# Mutations in an antibody Fv designed against a phosphopantetheine-binding protein

The starting design is an antibody Fv that sits across a largely helical face of its target, a phosphopantetheine-binding protein from Herbaspirillum (possibly one domain of it). All structures and outcomes here are computed predictions, and none comes from an experiment.

Target sequence: MEWINIINEVVPYTMGGARNGVKLTGEEESFYDVGLDSLDVAALSVYLCEVLAVPPSVERNGDLGNIADMIAFLDQHAVRRNLTVPQIRALLD

Starting design: VH: QVQLVQSGAEVKKPGSSVKVSCKASGGTFSLYLVIWVRQAPGQGLEWMGRIFLLWGTTNYAQKFQGRVTITADKSTTTAYMELSSLRSEDTAVYYCARFFLRHPRGLSIDWGQGTLVTVSS VL: DIQMTQSPSTLSASVGDRVTITCRASQSAGYSLAWYQQKPGKAPKLLIYKASNLQSGVPSRFSGSGSGTEFTLTISSLQPDDFATYYCQQYYFGKYTFGQGTKLEIK

This is the structural model for those sequences.
């Protein structure tokens, strides 16, 4: 599953994502462009790390609001891969 | 509930630096987002900066850029704010606060008790 | 940085009054705005987040509205416990600017 699709399955678990029906198309530069705020982005990053089993020891200097930076971080550090939509939902529900 | 306990009051001379600590206790979650806010006597709240604990990334108010450094230690669940080149105008109570947001529960903010920093000659 | 301007700076009112405090942002903050109450010697208390969501444990006489650049905090029937200073704070972009505050005093 492409990273954008995984992110779109997790976004509704943020307050802004749920409230605004946020869905990325893959053309956006920033999570702010789609109406997520800085707290939504922080929550999103935590949820993604939980779903993908990113080790808690991993640190990164990056812009949380930058979508490409988030994708690169997940591509480098995700441990749990090849998730289906039901599996993602089961980890968040 | 997370409790934030800050380091004690300090008296500093102009030109020096201060480093205030903010330790989380009583909860199982790490700090997600910590902000630092100060309040000079009789004045309003002034945001200084923030750190996203997971990423270690910071953002500072333009007024403090170059003088403030915010760091965190995930192993001790402690955030730090260091302010350099102190002036008398930096006399204030300094607060840390942790933001935690989870849908559908909403926003939770836990404040430290405040740390008085007095800058005088 | 987004600048937040509150009005009025001081407001005198009586118990039972309806009061309104406004907050203006220098650029759009969407609806990512919080309202706080602060009493002397204490840390601020969150009242409202996301412009209109009432925090758990906050009385229903408090309400918030607005989006973009204009936001309003309303207290529908002022109680003695409500005399305090109120702050707005935007948190849209990751700089978390406060308004200068509104002191609500007993008339």
């Amino acid at each position: 599953m492409e990273w954008i699709n995984i992110i779109n399955e997790v976004v509704p678990y943020t307050m802004g994502g749920a409230r605004n029906g946020v869905k990325l198309t893959g053309e956006e530069e920033s999570f702010y462009d789609v109406g997520l705020d800085s707290l939504d982005v922080a929550a999103l990053s935590v949820y993604l790390c939980e779903v993908l089993a990113v080790p808690p020891s991993v640190e990164r200097n990056g812009d949380l609001g930058n979508i490409a930076d988030m994708i690169a971080f997940l591509d480098q550090h995700a441990v749990r891969r090849n998730l289906t939509v039901p599996q993602i939902r089961a980890l968040l529900d | 509930q997370v409790q934030l306990v800050q380091s004690g009051a300090e008296v500093k001379k102009p030109g020096s630096s201060v480093k205030v600590s903010c330790k989380a206790s009583g909860g199982t979650f790490s700090l997600y987002l910590v902000i630092w806010v100060r309040q000079a006597p009789g004045q309003g709240l002034e945001w200084m900066g923030r750190i996203f604990l997971l990423w270690g990334t910071t953002n500072y108010a333009q007024k403090f850029q170059g003088r403030v450094t915010i760091t965190a230690d995930k192993s001790t669940t402690t955030a730090y704010m260091e302010l350099s080149s102190l002036r008398s105008e930096d006399t204030a109570v300094y607060y840390c606060a942790r933001f935690f947001l989870r849908h559908p529960r909403g926003l939770s903010i836990d404040w430290g008790q405040g740390t008085l920093v007095t800058v005088s000659s | 940085d987004i600048q937040m301007t509150q009005s009025p700076s001081t407001l005198s009112a009586s118990v039972g009054d309806r009061v309104t405090i406004t907050c203006r942002a220098s650029q759009s903050a969407g609806y990512s705005l919080a309202w706080y109450q602060q009493k002397p010697g204490k840390a601020p208390k969150l009242l409202i987040y996301k412009a209109s969501n009432l925090q758990s444990g906050v009385p229903s006489r408090f309400s918030g509205s607005g989006s973009g650049t204009e936001f309003t905090l309303t207290i529908s029937s002022l109680q003695p416990d409500d005399f305090a200073t109120y702050y707005c704070q935007q948190y849209y972009f990751g700089k978390y600017t406060f308004g200068q505050g509104t002191k609500l005093e007993i008339k």

Residues are numbered sequentially along each chain. Heavy F52, L54 and W55 in CDR-H2 cover a mostly nonpolar patch that includes target A42, V46, L64 and F73. CDR-H3 lies against target M15 and L39, and heavy R102 pairs with target E50. The light chain surrounds target D37, S38 and L39 and reaches target R19. Each trial modifies the parent sequence, meaning the best design up to that point.

## 1. Light Y96L

Light Y96, in CDR-L3, hydrogen-bonds to target S38 and rests against target L39. If the binder undergoes light Y96L, its complex with the target is predicted to form less readily, and the mutation is dropped. The variant cannot be placed reliably on the target. Leucine lacks both the ring and the hydroxyl, so it probably fits this site less well.

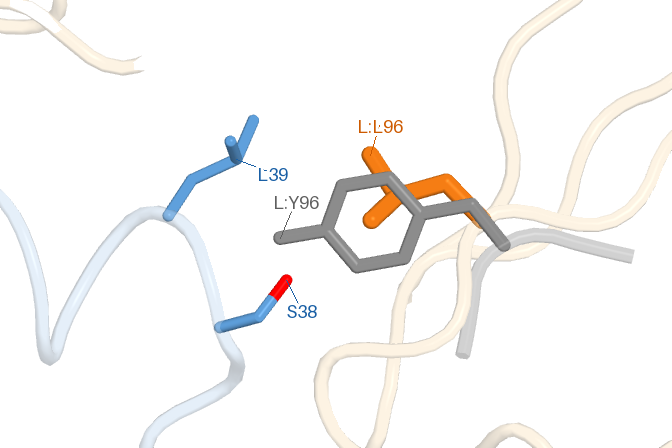
Light Y96L beside target S38 and L39, with the old side chain in gray, the new one in orange and target residues in blue. Only one of the repeated predictions is pictured each time, with dashes for its possible hydrogen bonds; the text counts only contacts that most of the models share.

## 2. Light S32K

Light S32, in CDR-L1, sits against target D37 and hydrogen-bonds to it. Predicted affinity after light S32K stands far below that of the parent sequence, so serine stays. No dependable pose emerges. Although lysine could in principle pair with aspartate, the site likely has room only for a short hydrogen-bond donor.

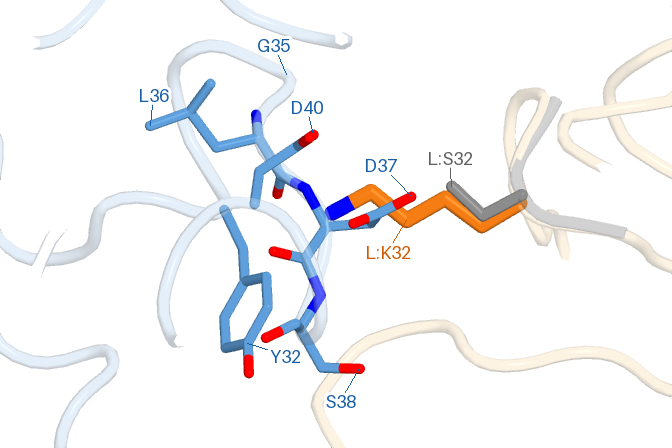
Light S32K, overlaid on the parent pose, near target L36, D37, S38 and D40.

## 3. Heavy W55L/light Y92D

Heavy W55 contacts target S45, R60, G62, L64, M70 and F73. Light Y92, in CDR-L3, lies against target D37 and hydrogen-bonds to the backbone of target Y32 and S38. Incorporating heavy W55L/light Y92D is expected to reduce affinity sharply, and the pair is discarded. The resulting pose is uncertain. Leucine may underfill the nonpolar patch and aspartate may repel target D37, but the two effects cannot be separated.

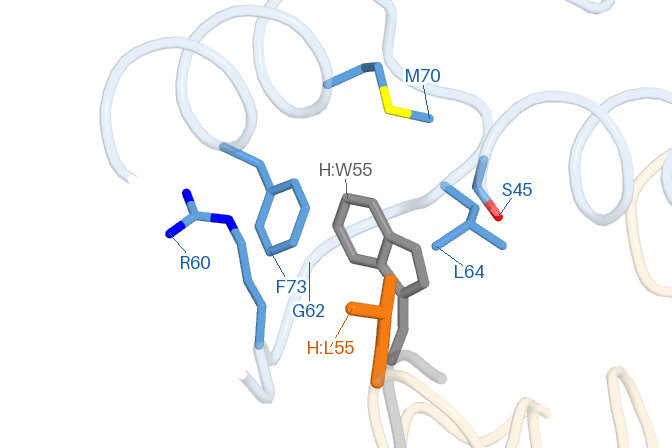
Heavy W55L, overlaid on the parent pose, among target S45, R60, L64, M70 and F73.

## 4. Light Y31W/F93P

Light Y31, in CDR-L1, leans on target R19, and light F93, in CDR-L3, on target Y32. The computed outcome of light Y31W/F93P is a large loss of binding, and neither mutation is kept. The new contacts cannot be assigned with confidence. Proline removes an aromatic ring and may distort CDR-L3, though the bulkier tryptophan could also contribute.

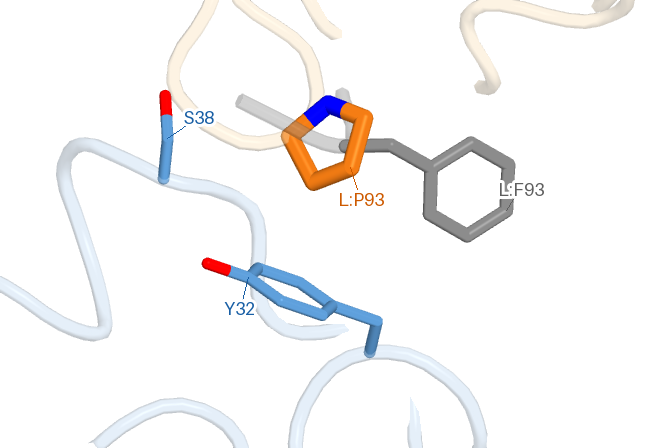
Light F93P with target Y32 and S38.

## 5. Heavy W55F/F100D

Heavy W55 occupies the patch around target L64 and F73, whereas heavy F100, in CDR-H3, has no stable target contact. The predicted outcome of heavy W55F/F100D for engagement of the target is a large improvement, and this variant becomes the parent sequence.

Heavy F55 retains target S45, R60, L64 and F73 and adds target C49. Heavy F52 now reaches target S45 and V46, and heavy L54 reaches target C49. Meanwhile, heavy L101 leaves target M15 and L39, and heavy H103 leaves target Y13. The smaller ring may let CDR-H2 settle closer to the helix, and the aspartate may reshape CDR-H3. Neither mutation is tested alone, so the credit belongs to the pair.

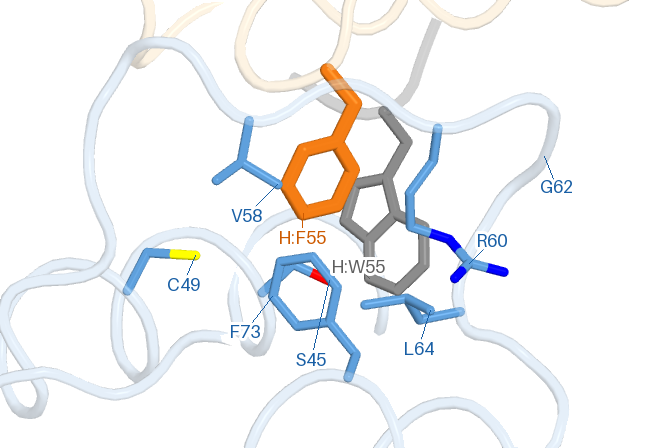
Heavy W55F among target S45, C49, R60, L64 and F73.

## 6. Heavy R102K/light A29V

Heavy R102 lies along target Y47 and E50, forming a salt bridge with the latter, while light A29 in CDR-L1 makes no lasting contact. Heavy R102K/light A29V leaves modelled binding essentially unchanged and is not adopted. Lysine preserves these contacts and adds target V46, and valine stays off the target. Hydrogen bonds from heavy K74 to target P56 and from heavy L101 to target Y47 disappear. Either positive side chain appears able to partner target E50.

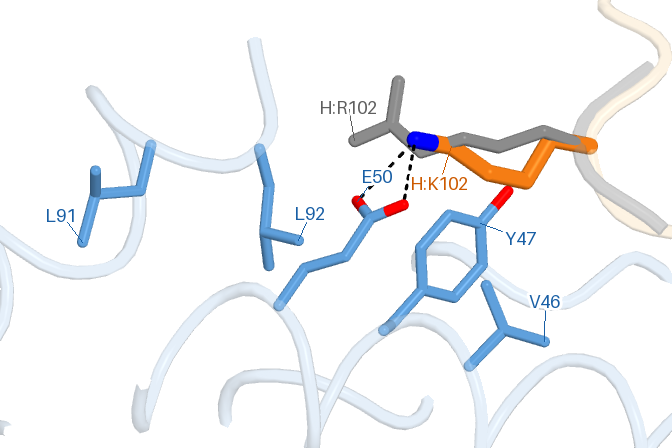
Heavy R102K with target V46, Y47, E50, L91 and L92.

## 7. Heavy L31N

Heavy L31, in CDR-H1, rests on target V46. If the binder undergoes heavy L31N, the complex is predicted to form more readily, and the mutation joins the parent sequence. Asparagine only grazes target V46. Heavy R102 gains a hydrogen bond to the backbone of target L91 and gives up its packing against target E50, while keeping the salt bridge. The local contacts do not explain the gain, which may come indirectly through the arginine.

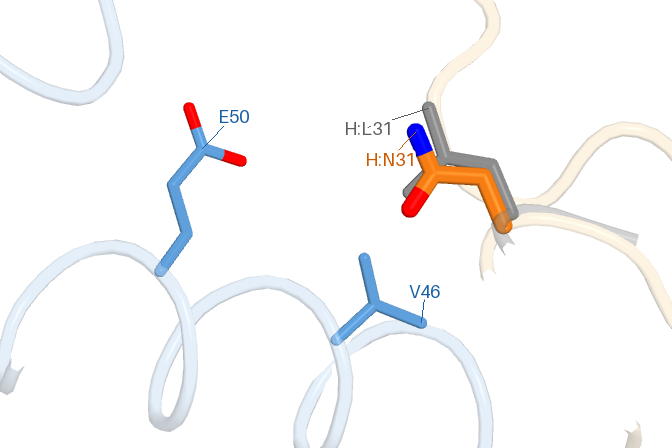
Heavy L31N with target V46 and E50.

## 8. Light Y96W

Light Y96 now both touches and hydrogen-bonds to target S38. Computed affinity after light Y96W stands far below that of the parent sequence, so tyrosine remains. The Fv adopts a different pose, in which tryptophan has no consistent target contact. Since leucine also fares poorly here, the site seems to suit the size and shape of tyrosine.

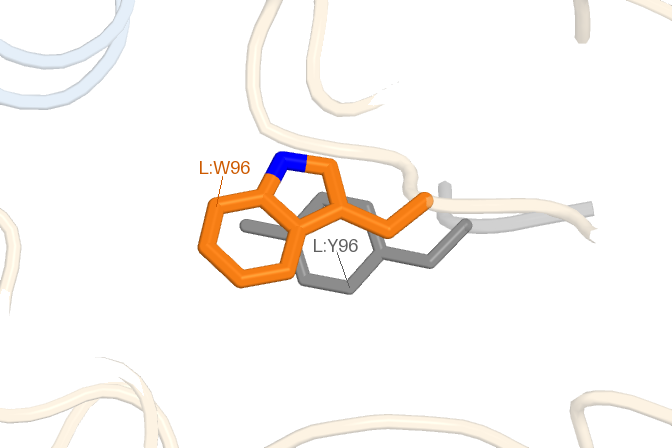
Light Y96W, with the parent binder overlaid on the variant's pose and no target residue near enough to draw.

## 9. Light Y91H

Light Y91, in CDR-L3, contacts target D37 and L39 and makes a backbone hydrogen bond with target S38. Incorporating light Y91H is not expected to alter affinity appreciably, and the parent sequence stands. Histidine keeps the interactions with target S38 and L39 and hydrogen-bonds to target D37. Heavy R102 regains its packing on target E50, while light Y96 loses its hydrogen bond to target S38. These changes plausibly cancel out.

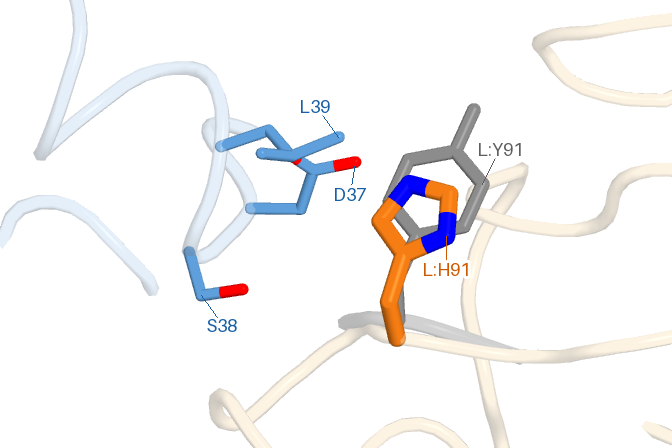
Light Y91H with target D37, S38 and L39.

## 10. Heavy L54A/light Y31L

Heavy L54 fits against target S45, V46 and C49, and light Y31 against target R19. The predicted outcome of heavy L54A/light Y31L is a loss of binding, and the pair is set aside. Alanine merely brushes target P56 and V58, leucine scarcely reaches target R19, and heavy R102 loses its bond to target L91. Lost packing on the helix is a likely cause, although the light mutation may share responsibility.

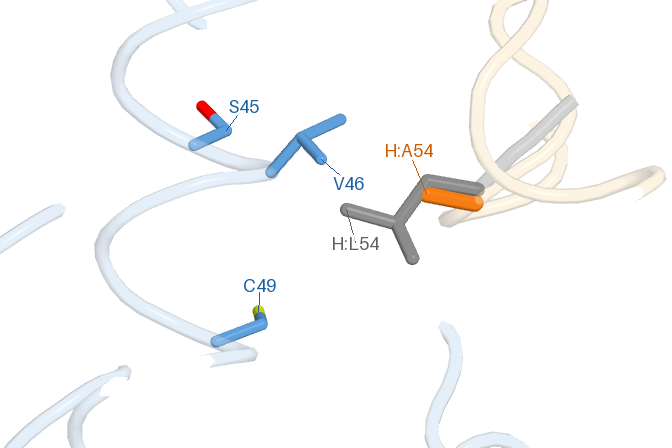
Heavy L54A with target S45, V46 and C49.

## 11. Heavy T57Y/light Y31A

Heavy T57, in CDR-H2, touches target loop residues R60 and N61, and light Y31 touches target R19. The modelled outcome of heavy T57Y/light Y31A for engagement of the target is no real change, and neither is carried forward. The new tyrosine lies on target G62, while alanine makes no stable contact. The ring of light Y31 seems dispensable, unless the heavy mutation offsets its removal.

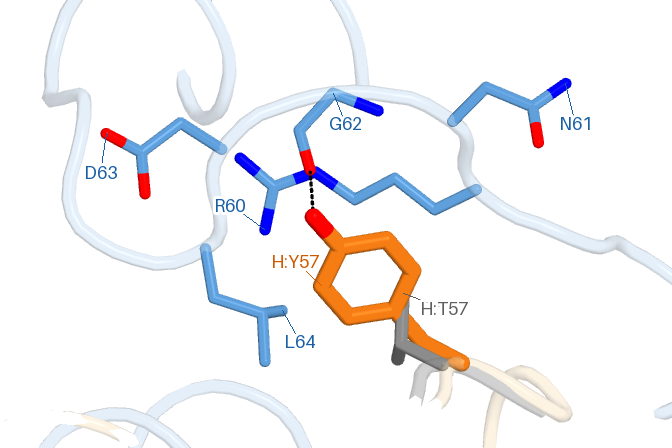
Heavy T57Y beside target R60, N61, G62, D63 and L64.

## 12. Heavy L54Y/light S52Y

Heavy L54 contacts target S45, V46 and C49, while light S52, in CDR-L2, just reaches target R19. Heavy L54Y/light S52Y weakens predicted binding and is not retained. Light Y52 lies against target R19 and hydrogen-bonds to it. Heavy Y54 keeps target V46 and C49 but loses S45, and heavy R102 again loses its bond to target L91. A poorer fit of the ring in CDR-H2 may outweigh the added light-chain contact.

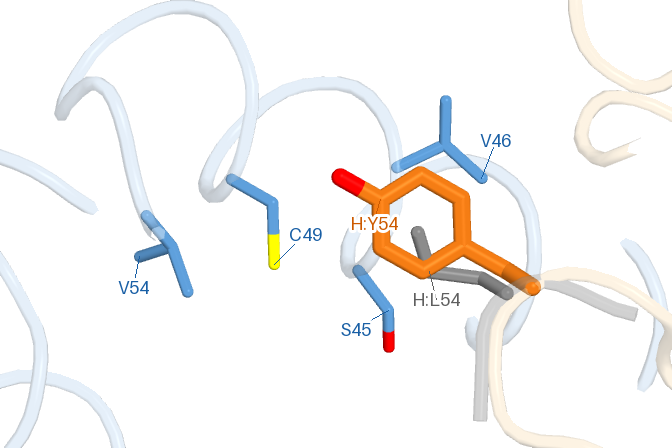
Heavy L54Y with target S45, V46, C49 and V54.

## 13. Light S32R/F93R

Light S32 hydrogen-bonds to target D37, and light F93 rests on target Y32. If the binder undergoes light S32R/F93R, the complex is predicted to form far less readily, so both are rejected. Light R32 touches target D37 but bonds to the backbone of target L36, and light R93 still meets target Y32. Light Y92 loses its hydrogen bonds to target Y32 and S38 and its contact with target D37. A long side chain at light position 32 may push CDR-L3 out of place, consistent with the lysine result, though light F93R could add to the loss.

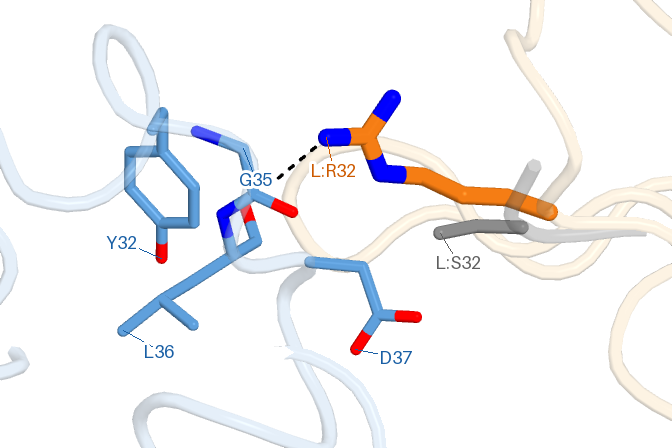
Light S32R with target Y32, G35, L36 and D37.

## 14. Heavy G106D/light K50H

Heavy G106, in CDR-H3, skims target M15. Light K50, in CDR-L2, contacts target M15 and R19 and forms salt bridges with target D37 and D40. Predicted affinity after heavy G106D/light K50H stands about level with that of the parent sequence, which is kept. Histidine retains the packing without the salt bridges, aspartate has no stable contact, and heavy R102 regains its packing on target E50. The bridges may contribute little net energy, or other changes may compensate.

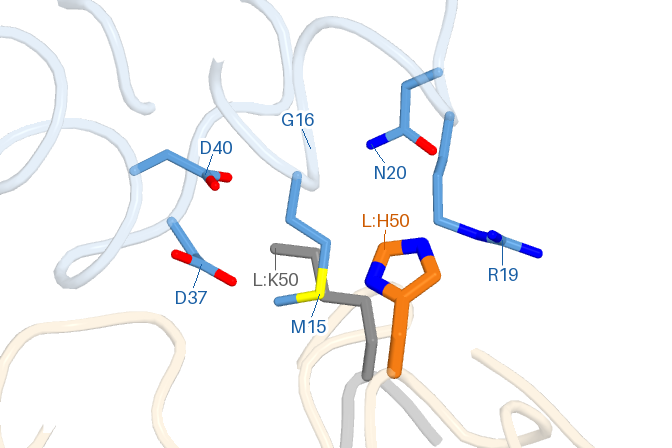
Light K50H with target M15, R19, D37 and D40.

## 15. Heavy L54F/F55M

Heavy L54 and F55 together cover target S45, V46, C49, R60, L64 and F73. Incorporating heavy L54F/F55M is expected to reduce affinity greatly, and the pair is dropped. Heavy F54 touches target V46, C49 and R60, and heavy M55 only target R60 and L64, so neither reaches target S45 or F73. Heavy T57, L101 and R102 also lose contacts with target N61, V46 and L91, respectively. Both replacements are hydrophobic, which suggests that this patch also demands a particular shape.

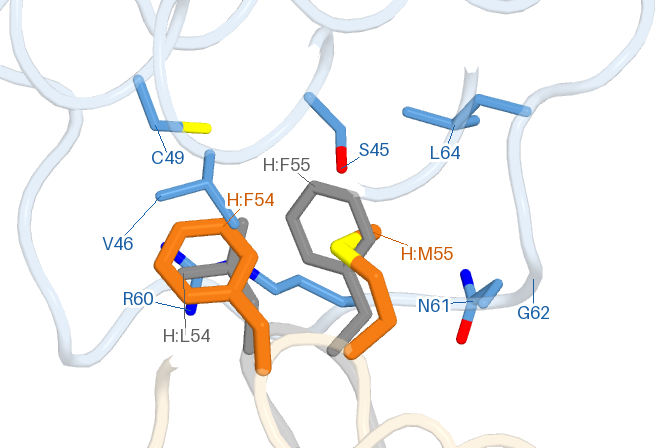
Heavy L54F/F55M among target S45, V46, C49, R60 and L64.

## 16. Light G94T

Light G94, in CDR-L3, makes a backbone hydrogen bond with target S38. The computed outcome of light G94T is a large loss of binding, and glycine stays. The Fv shifts to another pose, where threonine has no consistent target contact. Glycine probably permits a backbone turn or a close approach that a branched side chain prevents.

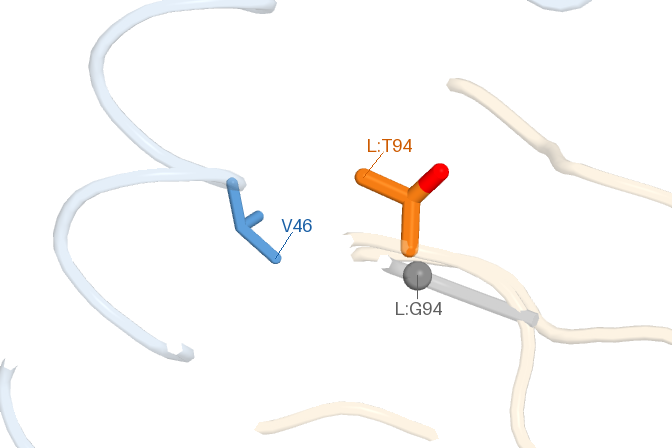
Light G94T near target V46, with the parent binder overlaid on the variant's pose.

## The final design and what the target favors

The best design is that of trial 7, carrying heavy L31N/W55F/F100D and an unchanged light chain. Its predicted binding is far better than that of the starting design, and its interface is modelled with confidence.

Final design: VH: QVQLVQSGAEVKKPGSSVKVSCKASGGTFSNYLVIWVRQAPGQGLEWMGRIFLLFGTTNYAQKFQGRVTITADKSTTTAYMELSSLRSEDTAVYYCARFDLRHPRGLSIDWGQGTLVTVSS VL: DIQMTQSPSTLSASVGDRVTITCRASQSAGYSLAWYQQKPGKAPKLLIYKASNLQSGVPSRFSGSGSGTEFTLTISSLQPDDFATYYCQQYYFGKYTFGQGTKLEIK

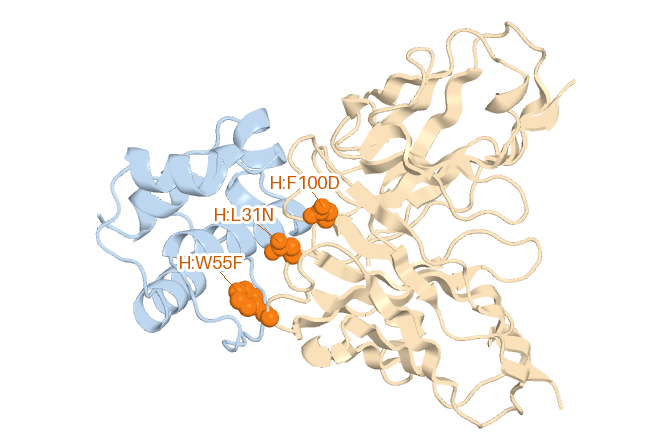
The final complex, with the target in pale blue, the binder in pale orange and the side chains that differ from the start as orange spheres.

The predictions favor two closely fitted regions. In the first, heavy F52, L54 and F55 cover the target surface around S45, V46, C49, L64 and F73. Leucine at heavy position 54 beside phenylalanine at 55 is the best combination tried, with the caveat that heavy F55 arrives together with D100. Nearby, asparagine is preferred to leucine at heavy position 31, and either arginine or lysine at heavy position 102 can pair with target E50.

In the second, the light chain encloses target D37, S38 and L39. Here the predictions favor a small hydrogen-bond donor at light position 32, glycine at 94 and tyrosine at 96. Light position 91 accepts tyrosine or histidine. Aromatic light Y92 and F93 are best retained, although they are changed only alongside other mutations.

Light positions 31 and 50 and heavy positions 57 and 106 appear more tolerant, again on evidence from paired mutations. The predictions disfavor long cations at light position 32 despite the neighboring acid, replacements that disturb the shape of CDR-L3, and variants with alanine or an aromatic ring at heavy position 54.